A surface that offers only small hydrophobic patches, set among charged side chains and exposed backbone, asks a binder to cover carbon while still satisfying polar groups. The site considered here, on the urease accessory protein UreF of Helicobacter pylori, is of this kind, with two helical stretches lying beside a loop. The binder is a 63-residue miniprotein that meets it with two helices. All structures and binding effects described here are computed rather than measured.

Target sequence: MDKGKSVKSTEKSVGMPPKTPKTDNNAHVDNEFLILQVNDAVFPIGSYTHSFGLETYIQQKKVTNKESALEYLKANLSSQFLYTEMLSLKLTYESALQQDLKKILGVEEVIMLSTSPMELRLANQKLGNRFIKTLQAMNELDMGEFFNAYAQKTKDPTHATSYGVFAASLGIELKKALRHYLYAQTSNMVINCVKSVPLSQNDGQKILLSLQSPFNQLIEKTLELDESHLCTASVQNDIKAMQHESLYSRLYMS

Starting binder sequence: SKEMDEMIEELNKTERELVKLRFRAVDAGYSRKVKQKVARLANSFKAEAIEIVAALKEEEAAR

Modelled complex:
């Protein structure tokens, strides 16, 4: 007698592609609201990943007003943020669409090996693990077998890499996933500037508004890049980013 | 200057090749020692490349 009763389990275990979001298990979930929810400032993962250098620059009087805050944000977004956060999100998203778990873990390991300061490595892992665990704690959300296998196997997740796997697993469009991630992380950096520089709340909003064209350019650039750019300096493209990043590198290279 | 732009482009190309080497080492499943040595090579190159470009900019501004 064949195990014909396992055929129903086989449907779930056939490894439905991450981009088939209309499974019976998530028919009650509206991805438009879900993408807003996971990028909301109250989503319990924090926003630590790239504000670390900002506090140092404020303490050293390199960021002192709206204009210098905007220049720092542009430089950081178009350098380390682009080549680490945005690119790794894209790479794990694309790998999840191909159900290539080995590649996702490889991207995460390259980031871990490229991140010299132990404090930053641990912060990245905490944020990635918190993102994964928060999704798994939402009982009415079925992340699917591929995401669950990723969650079980990953050793060095980051917020960006796990978010890429999340978005692919639920069939959220890559460009939309990138837009929401970029805005949310930048908004958190602006909040830090408002509190720490300090800036007025209105200055924070003016900064965000003025970043819309840079945001679109960063998304298009992310879509052009491949894995050979992961965690690079892109020395030719960002002289101001090099100046700011050089201080960060000296503090944490050893 | 044209020479400086070409130097910067060659530094960027070299950095990308070192990233490819990191991926090769990870994909091949080499030991942690080998993977860490490759990553250290790439990180050191990045740090030196940043300083080379800064020095080139300073020299050209002085001309």
């Amino acid at each position: 007698m064949d195990k014909g009763k396992s055929v129903k389990s086989t449907e779930k275990s056939v490894g439905m592609p991450p981009k088939t979001p209309k499974t019976d298990n998530n028919a009650h979930v509206d991805n438009e609201f879900l993408i807003l929810q996971v990028n909301d400032a109250v989503f319990p993962i924090g926003s630590y990943t790239h504000s670390f250098g900002l506090e140092t620059y404020i303490q050293q009087k390199k960021v002192t007003n709206k204009e210098s805050a905007l220049e720092y944000l542009k430089a950081n977004l178009s350098s380390q943020f682009l080549y680490t956060e945005m690119l790794s999100l894209k790479l794990t998203y694309e790998s999840a669409l191909q159900q290539d778990l080995k590649k996702i873990l490889g991207v995460e390991e390259v980031i871990m090996l490229s991140t010299s300061p132990m404090e930053l490595r641990l912060a990245n892992q905490k944020l990635g693990n918190r993102f994964i665990k928060t999704l798994q704690a939402m009982n009415e959300l079925d992340m699917g077998e591929f995401f669950n296998a990723y969650a079980q196997k990953t050793k060095d997740p980051t917020h960006a890499t796990s978010y890429g796997v999340f978005a692919a697993s639920l069939g959220i469009e890559l460009k939309k996933a990138l837009r929401h991630y970029l805005y949310a992380q930048t908004s958190n950096m602006v909040i830090n500037c408002v509190k720490s520089v300090p800036l007025s709340q209105n200055d924070g909003q003016k900064i965000l508004l003025s970043l819309q064209s840079p945001f679109n350019q960063l998304i298009e650039k992310t879509l052009e890049l491949d894995e050979s750019h992961l965690c690079t300096a892109s020395v030719q493209n960002d002289i101001k980013a090099m100046q700011h990043e050089s201080l960060y590198s000296r503090l944490y290279m050893s | 200057s044209k020479e400086m732009d070409e130097m910067i482009e060659e530094l960027n190309k070299t950095e990308r090749e070192l990233v490819k080497l990191r991926f090769r080492a990870v994909d091949a499943g080499y030991s942690r020692k080998v993977k860490q040595k490759v990553a250290r090579l790439a990180n050191s190159f990045k740090a030196e490349a940043i300083e080379i470009v800064a020095a080139l900019k300073e020299e050209e501004a002085a001309r």

Residues numbered up to 63 belong to the binder, and all higher numbers to the target. Each mutant is made from the working design, the best so far, and compared with it.

The first mutant changes E to H at position 15, F to Y at 23 and K to E at 46. E15 lies against T232 and A233 and hydrogen-bonds to the A233 backbone, F23 nestles among V107, V110, E227 and L230, and K46 rests on A233. The combination is predicted to impair binding. H15 loses the hydrogen bond, Y23 keeps only V110 and E227, and E46 merely grazes the loop, so the cost may be shared.

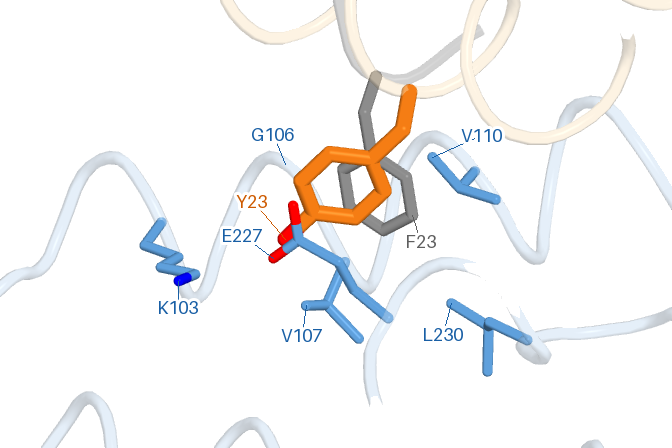
F to Y at binder position 23, near target V107, V110, E227 and L230, with the old side chain gray, the new one orange and target residues blue. Each close-up shows one of several predicted models, with close polar atoms joined by dashes; the discussion ignores those that don't recur across predictions.

Next come E to D at position 9, R to E at 16 and I to K at 50. E9 has no steady partner, R16 leans on S228 and H229, and I50 touches A233. These changes are expected to reduce affinity. No reliable pose emerges, though a charge in place of the nonpolar I50 could be one burden.

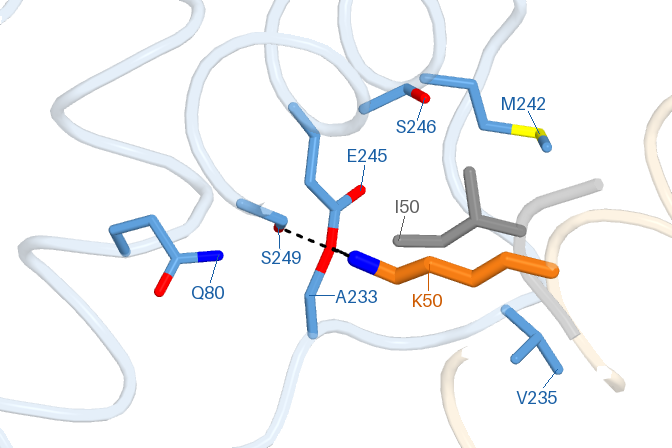
I to K at binder position 50, near target A233, V235 and M242.

Another mutant pairs I to T at position 50, the A233 contact, with E to R at 51, which skims R250. The pair is predicted to be tolerated, without gain. T50 finds I239 and M242 instead, perhaps an even trade, and R51 has no lasting contact.

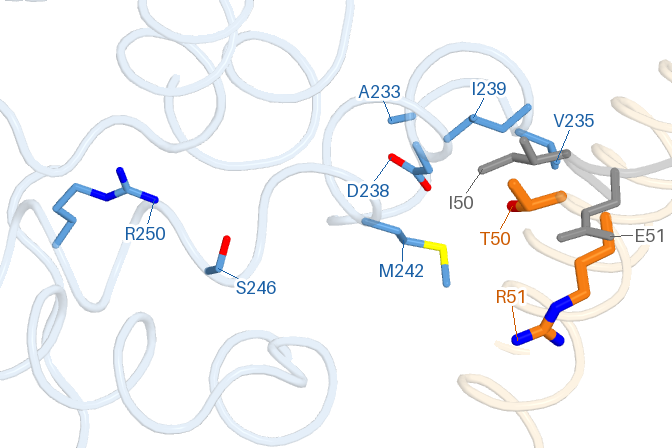
I to T at binder position 50 and E to R at 51, near target A233, I239, M242 and R250.

E to R at position 51 returns with E to W at 9 and K to Q at 35. Of the old residues, only K35 is firmly engaged, in a salt bridge with E109. The result is computed to be strongly unfavorable, and the pose is uncertain. Since R51 is tolerated in the previous mutant, suspicion falls on the bulky W9 or on neutral Q35, which cannot form a salt bridge.

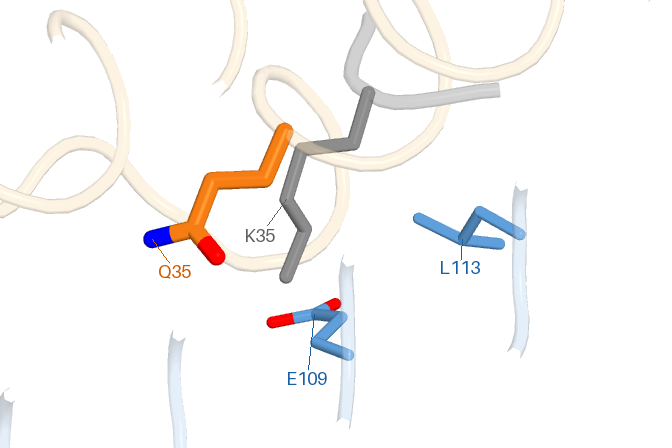
K to Q at binder position 35, beside target E109 and L113.

R to S at position 16 is combined with D to W at 27. R16 covers S228 and H229, while D27 makes a salt bridge with K103 and a backbone hydrogen bond to K102. Binding is predicted to be impaired. The model cannot place this binder with confidence, so neither change can be singled out.

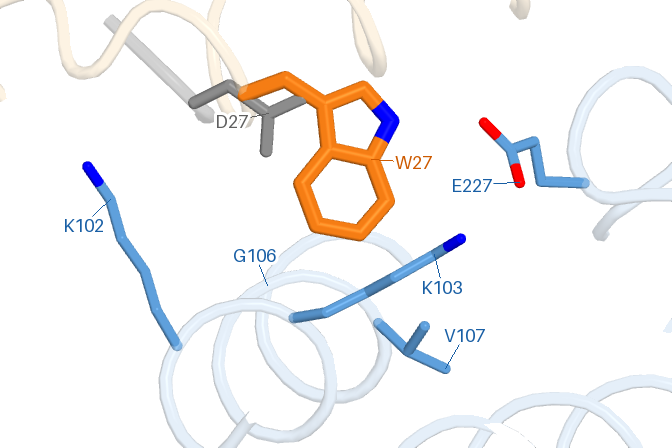
D to W at binder position 27, near target K102, K103 and E227.

The following mutant carries R to Y at position 16, again the partner of S228 and H229, with A to G at 49 and V to A at 53. A49 brushes V235, and V53 presses against V235 and M242. Affinity is expected to fall sharply. No dependable pose results; smaller side chains may leave V235 less covered, and glycine can loosen a helix.

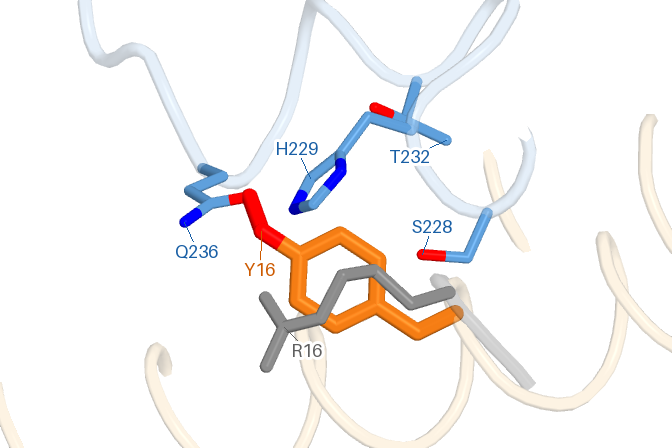
R to Y at binder position 16, near target S228 and H229.

K to Y at position 20 and Q to H at 36 alter a contact with S228 and a glancing one with L113. Together they are predicted to be damaging. With the binding mode unresolved, the contacts offer no explanation.

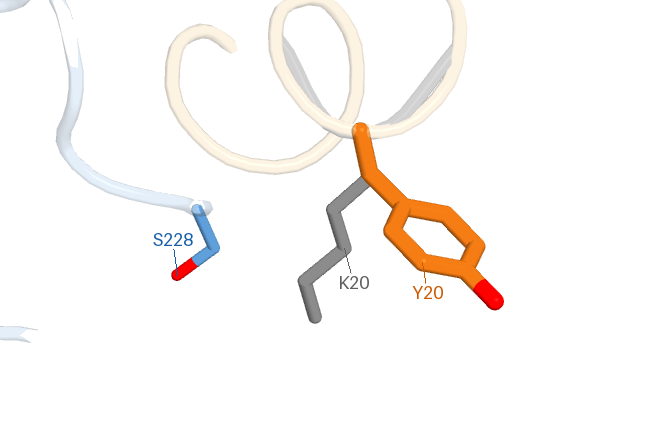
K to Y at binder position 20, beside target S228.

N to L at position 12 accompanies R to T at 16. N12 touches V235 and hydrogen-bonds to its backbone, next to the R16 contact with S228 and H229. This pair is computed to be unfavorable. The pose is again doubtful, but leucine's side chain cannot hydrogen-bond, and threonine lacks arginine's reach.

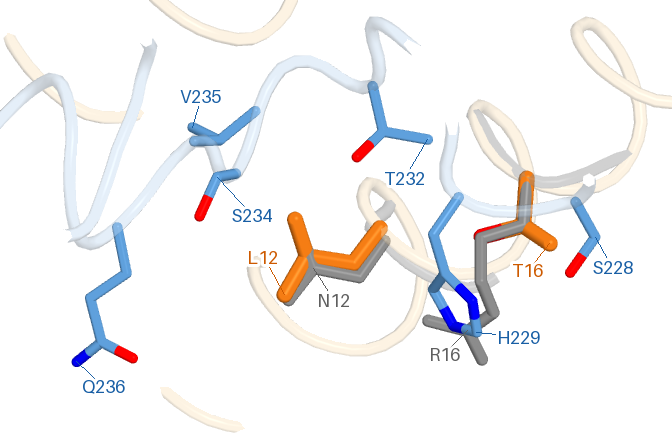
N to L at binder position 12 and R to T at 16, near target S228, H229 and V235.

Next are E to K at position 17, D to Y at 27 and A to L at 49. E17 has no steady contact, D27 pairs with K103, and A49 just reaches V235. The changes are expected to enhance affinity greatly, and all three enter the working design. Y27 lies against K103 and G106, while K17 stays unengaged and L49 grazes A233. The ring's packing plausibly outweighs an exposed salt bridge, although Y27 is not tested alone and the earlier W27 mutant cautions against favoring any aromatic.

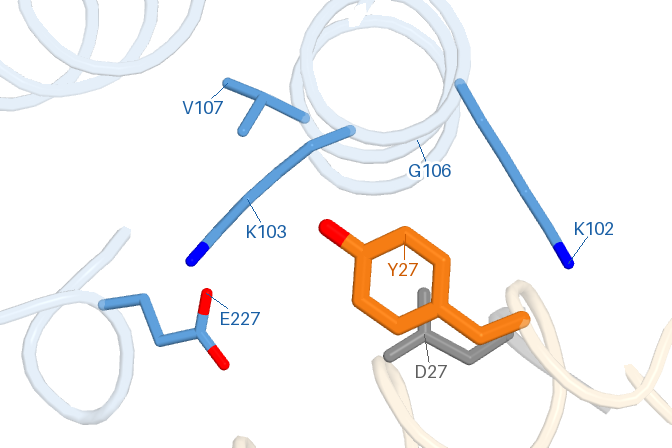
D to Y at binder position 27, near target K103, G106 and E227.

The new working design receives E to F at position 15, N to G at 43 and K to V at 57. Each old residue now hydrogen-bonds to target backbone: E15 at A233 and S234, N43 at L113, and K57 at Q236. The set is predicted to be severely damaging. F15 settles on T232 and V235, G43 loses contact, V57 skims M242 and Q243, and the binder shifts. Nonpolar contact apparently cannot repay the missing bonds.

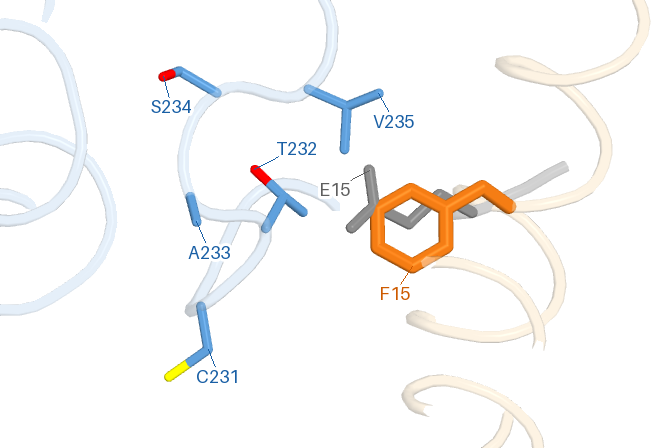
E to F at binder position 15, near target T232, A233, S234 and V235.

F to N at position 23, in the patch around V107, V110 and L230, comes with A to L at 61, which has no partner. The mutant is expected to reduce affinity. N23 keeps V110 and bonds to the L230 backbone, but the pose moves. As L61 remains unengaged, lost aromatic packing is the likelier cause.

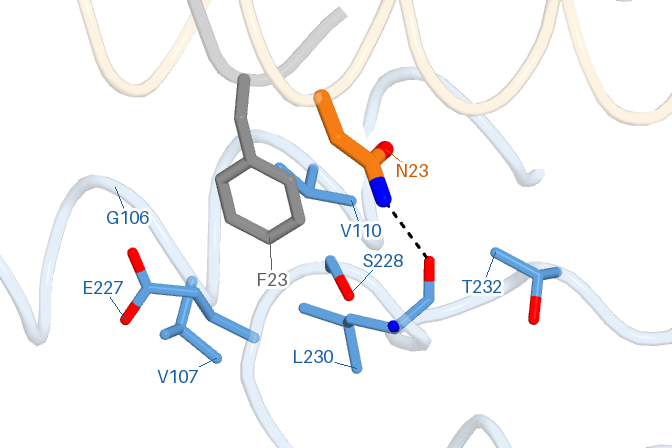
F to N at binder position 23, near target V107, V110 and L230.

R to M at position 22 is joined by I to M at 50. R22 touches V110 and hydrogen-bonds to S114, and I50 now meets A233, S249 and Y252. The pair is predicted to improve binding markedly, and both changes are carried forward. M22 retains V110, M50 retains A233, and Y27 gains a hydrogen bond to E227. Flexible, uncharged methionines may let the helices seat better, but the contacts do not fully explain the gain.

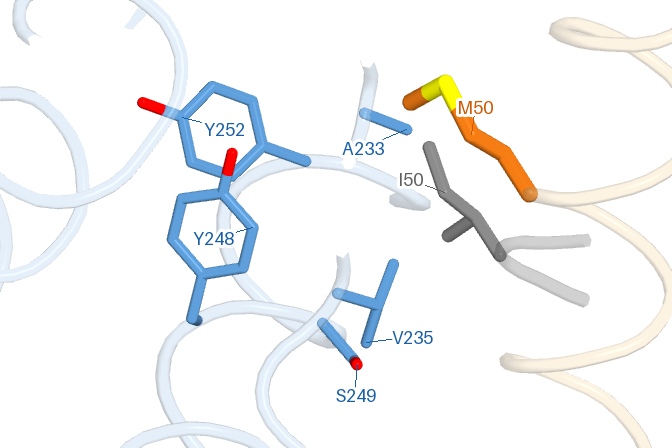
I to M at binder position 50, near target A233, S249 and Y252.

D to K at position 5 and E to T at 15 replace a faint contact with N237 and the bonds to the A233 and S234 backbone. The effect is computed to be unfavorable. K5 is unengaged, T15 only skims T232 and V235, and the shifted binder loses the N12 bond to V235. Threonine is probably too short to hold the loop.

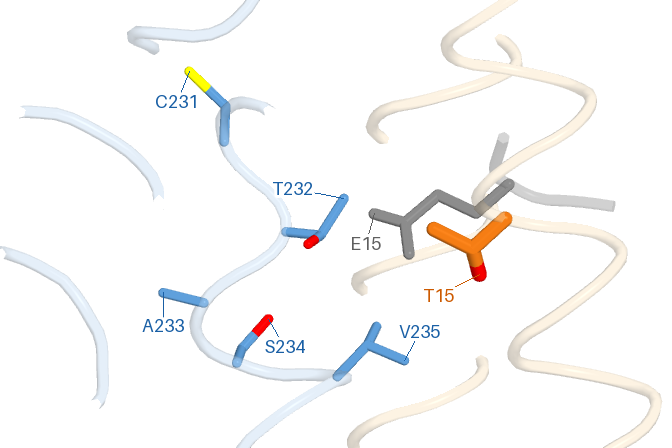
E to T at binder position 15, near target T232, A233, S234 and V235.

E to A at position 15, R to I at 16 and K to R at 35 alter the partners of the loop backbone, of S228 and H229, and of E109, respectively. A large loss of affinity is predicted. I16 and R35 preserve their predecessors' contacts, whereas A15 has none and the pose slips, which again implicates the missing glutamate.

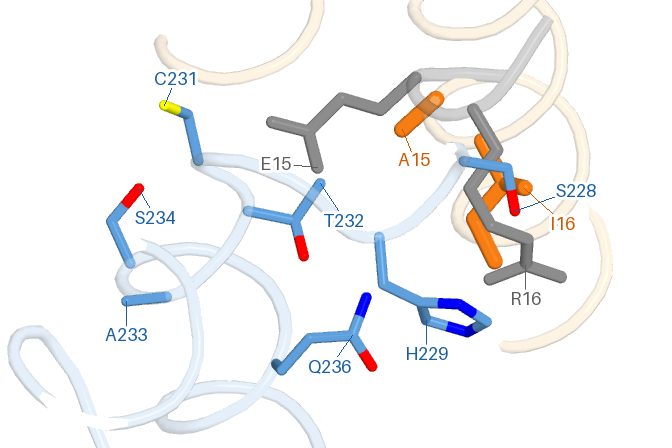
R to I at binder position 16 and E to A at 15, near target S228, H229, A233 and S234.

M to I at position 4, Q to I at 36 and K to R at 57 involve an unengaged residue and light contacts with L113 and with V235 and Q236. Computed binding is essentially unchanged, and the working design stands. The replacements remain just as peripheral, which probably explains the indifference.

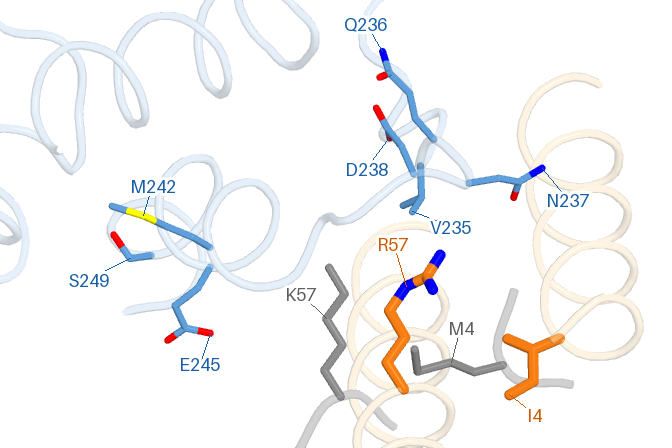
K to R at binder position 57 and M to I at 4, near target Q236 and N237.

Then come D to H at position 5, N to L at 43 and K to E at 46. D5 grazes N237, N43 bonds to the L113 backbone, and K46 rests on A233 while bonding to the C231 backbone. Binding is predicted to be badly impaired. The binder moves, H5 is unengaged, L43 touches S114 and E46 scarcely meets the loop. Neither L43 nor E46 can donate a side-chain hydrogen bond to a backbone carbonyl, a likely source of the loss.

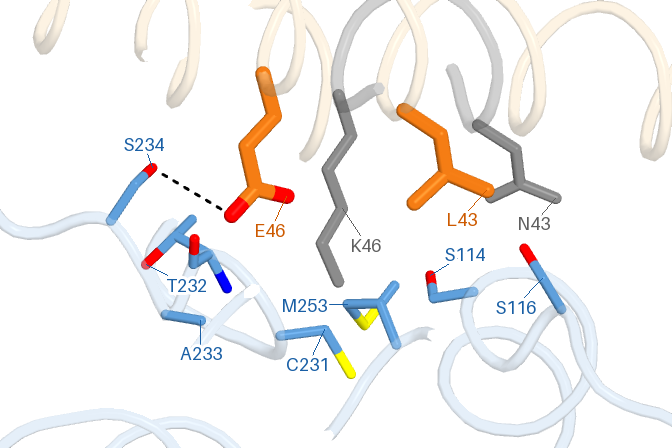
K to E at binder position 46 and N to L at 43, near target S114, C231 and A233.

A further mutant has A to H at position 42, L to M at 49 and K to E at 57. A42 has no steady contact, L49 brushes A233 and V235, and K57 brushes V235 and Q236. The changes are predicted to be tolerated but bring no advantage, and are not kept. H42 grazes the target, M49 meets V235 and E57 meets I239, while N43 trades L113 for S116 and L251 and M50 leaves A233. Gains and losses seem to cancel.

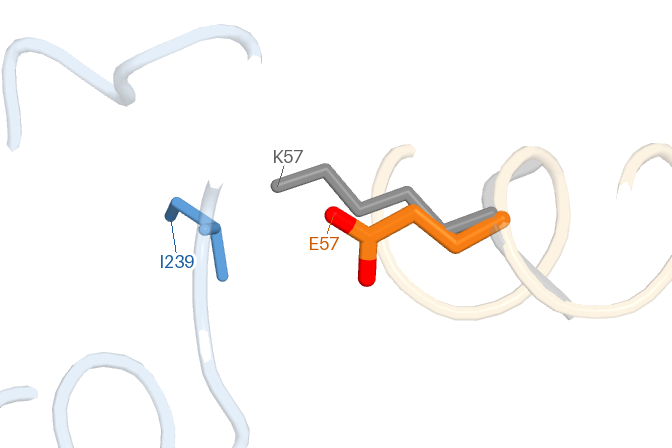
K to E at binder position 57, beside target I239, with the old binder laid onto the new pose.

D to I at position 5, near N237, is combined with Y to E at 27 and A to K at 39. Y27 lies on K103 and bonds to E227, and A39 sits against L113. The outcome is computed to be highly unfavorable. In a shifted pose, I5 reaches M242 and Q243, E27 forms a salt bridge with K103 but approaches E227, and K39 bonds to the L113 backbone but nears R121. Repulsion between like charges may outweigh the new bonds.

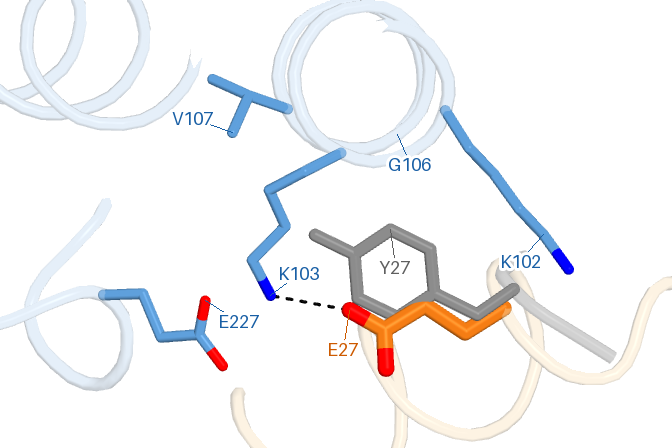
Y to E at binder position 27, near target K102, K103 and E227.

The best design overall carries E to K at position 17, R to M at 22, D to Y at 27, A to L at 49 and I to M at 50. Its interface is modelled with confidence, and it is predicted to bind far better than the starting binder.

Final binder sequence: SKEMDEMIEELNKTERKLVKLMFRAVYAGYSRKVKQKVARLANSFKAELMEIVAALKEEEAAR

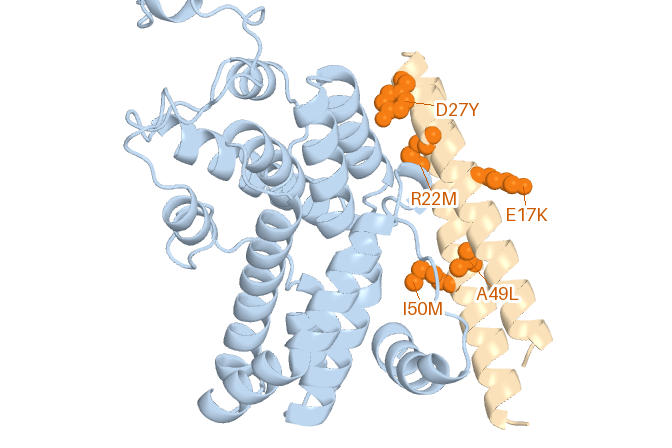
The final complex, with the target pale blue, the binder pale orange and side chains that differ from the start as orange spheres.

For this target, the predictions favor polar side chains that reach exposed backbone: N12 to V235, E15 to A233 and S234, N43 to L113 and K46 to C231. They favor nonpolar cover from F23 and M22 around V110 and from M50 and V53 over A233 and V235. Tyrosine appears to suit position 27, between K103 and E227, as do a positive charge at 35 opposite E109 and arginine at 16 over S228 and H229, while position 57 accepts either charge. Because the changes come in groups, these assignments remain inferences. The predictions argue against replacing E15 or F23, stripping hydrogen-bond donors from positions 43 and 46, and placing an acid near E227 or a base near R121.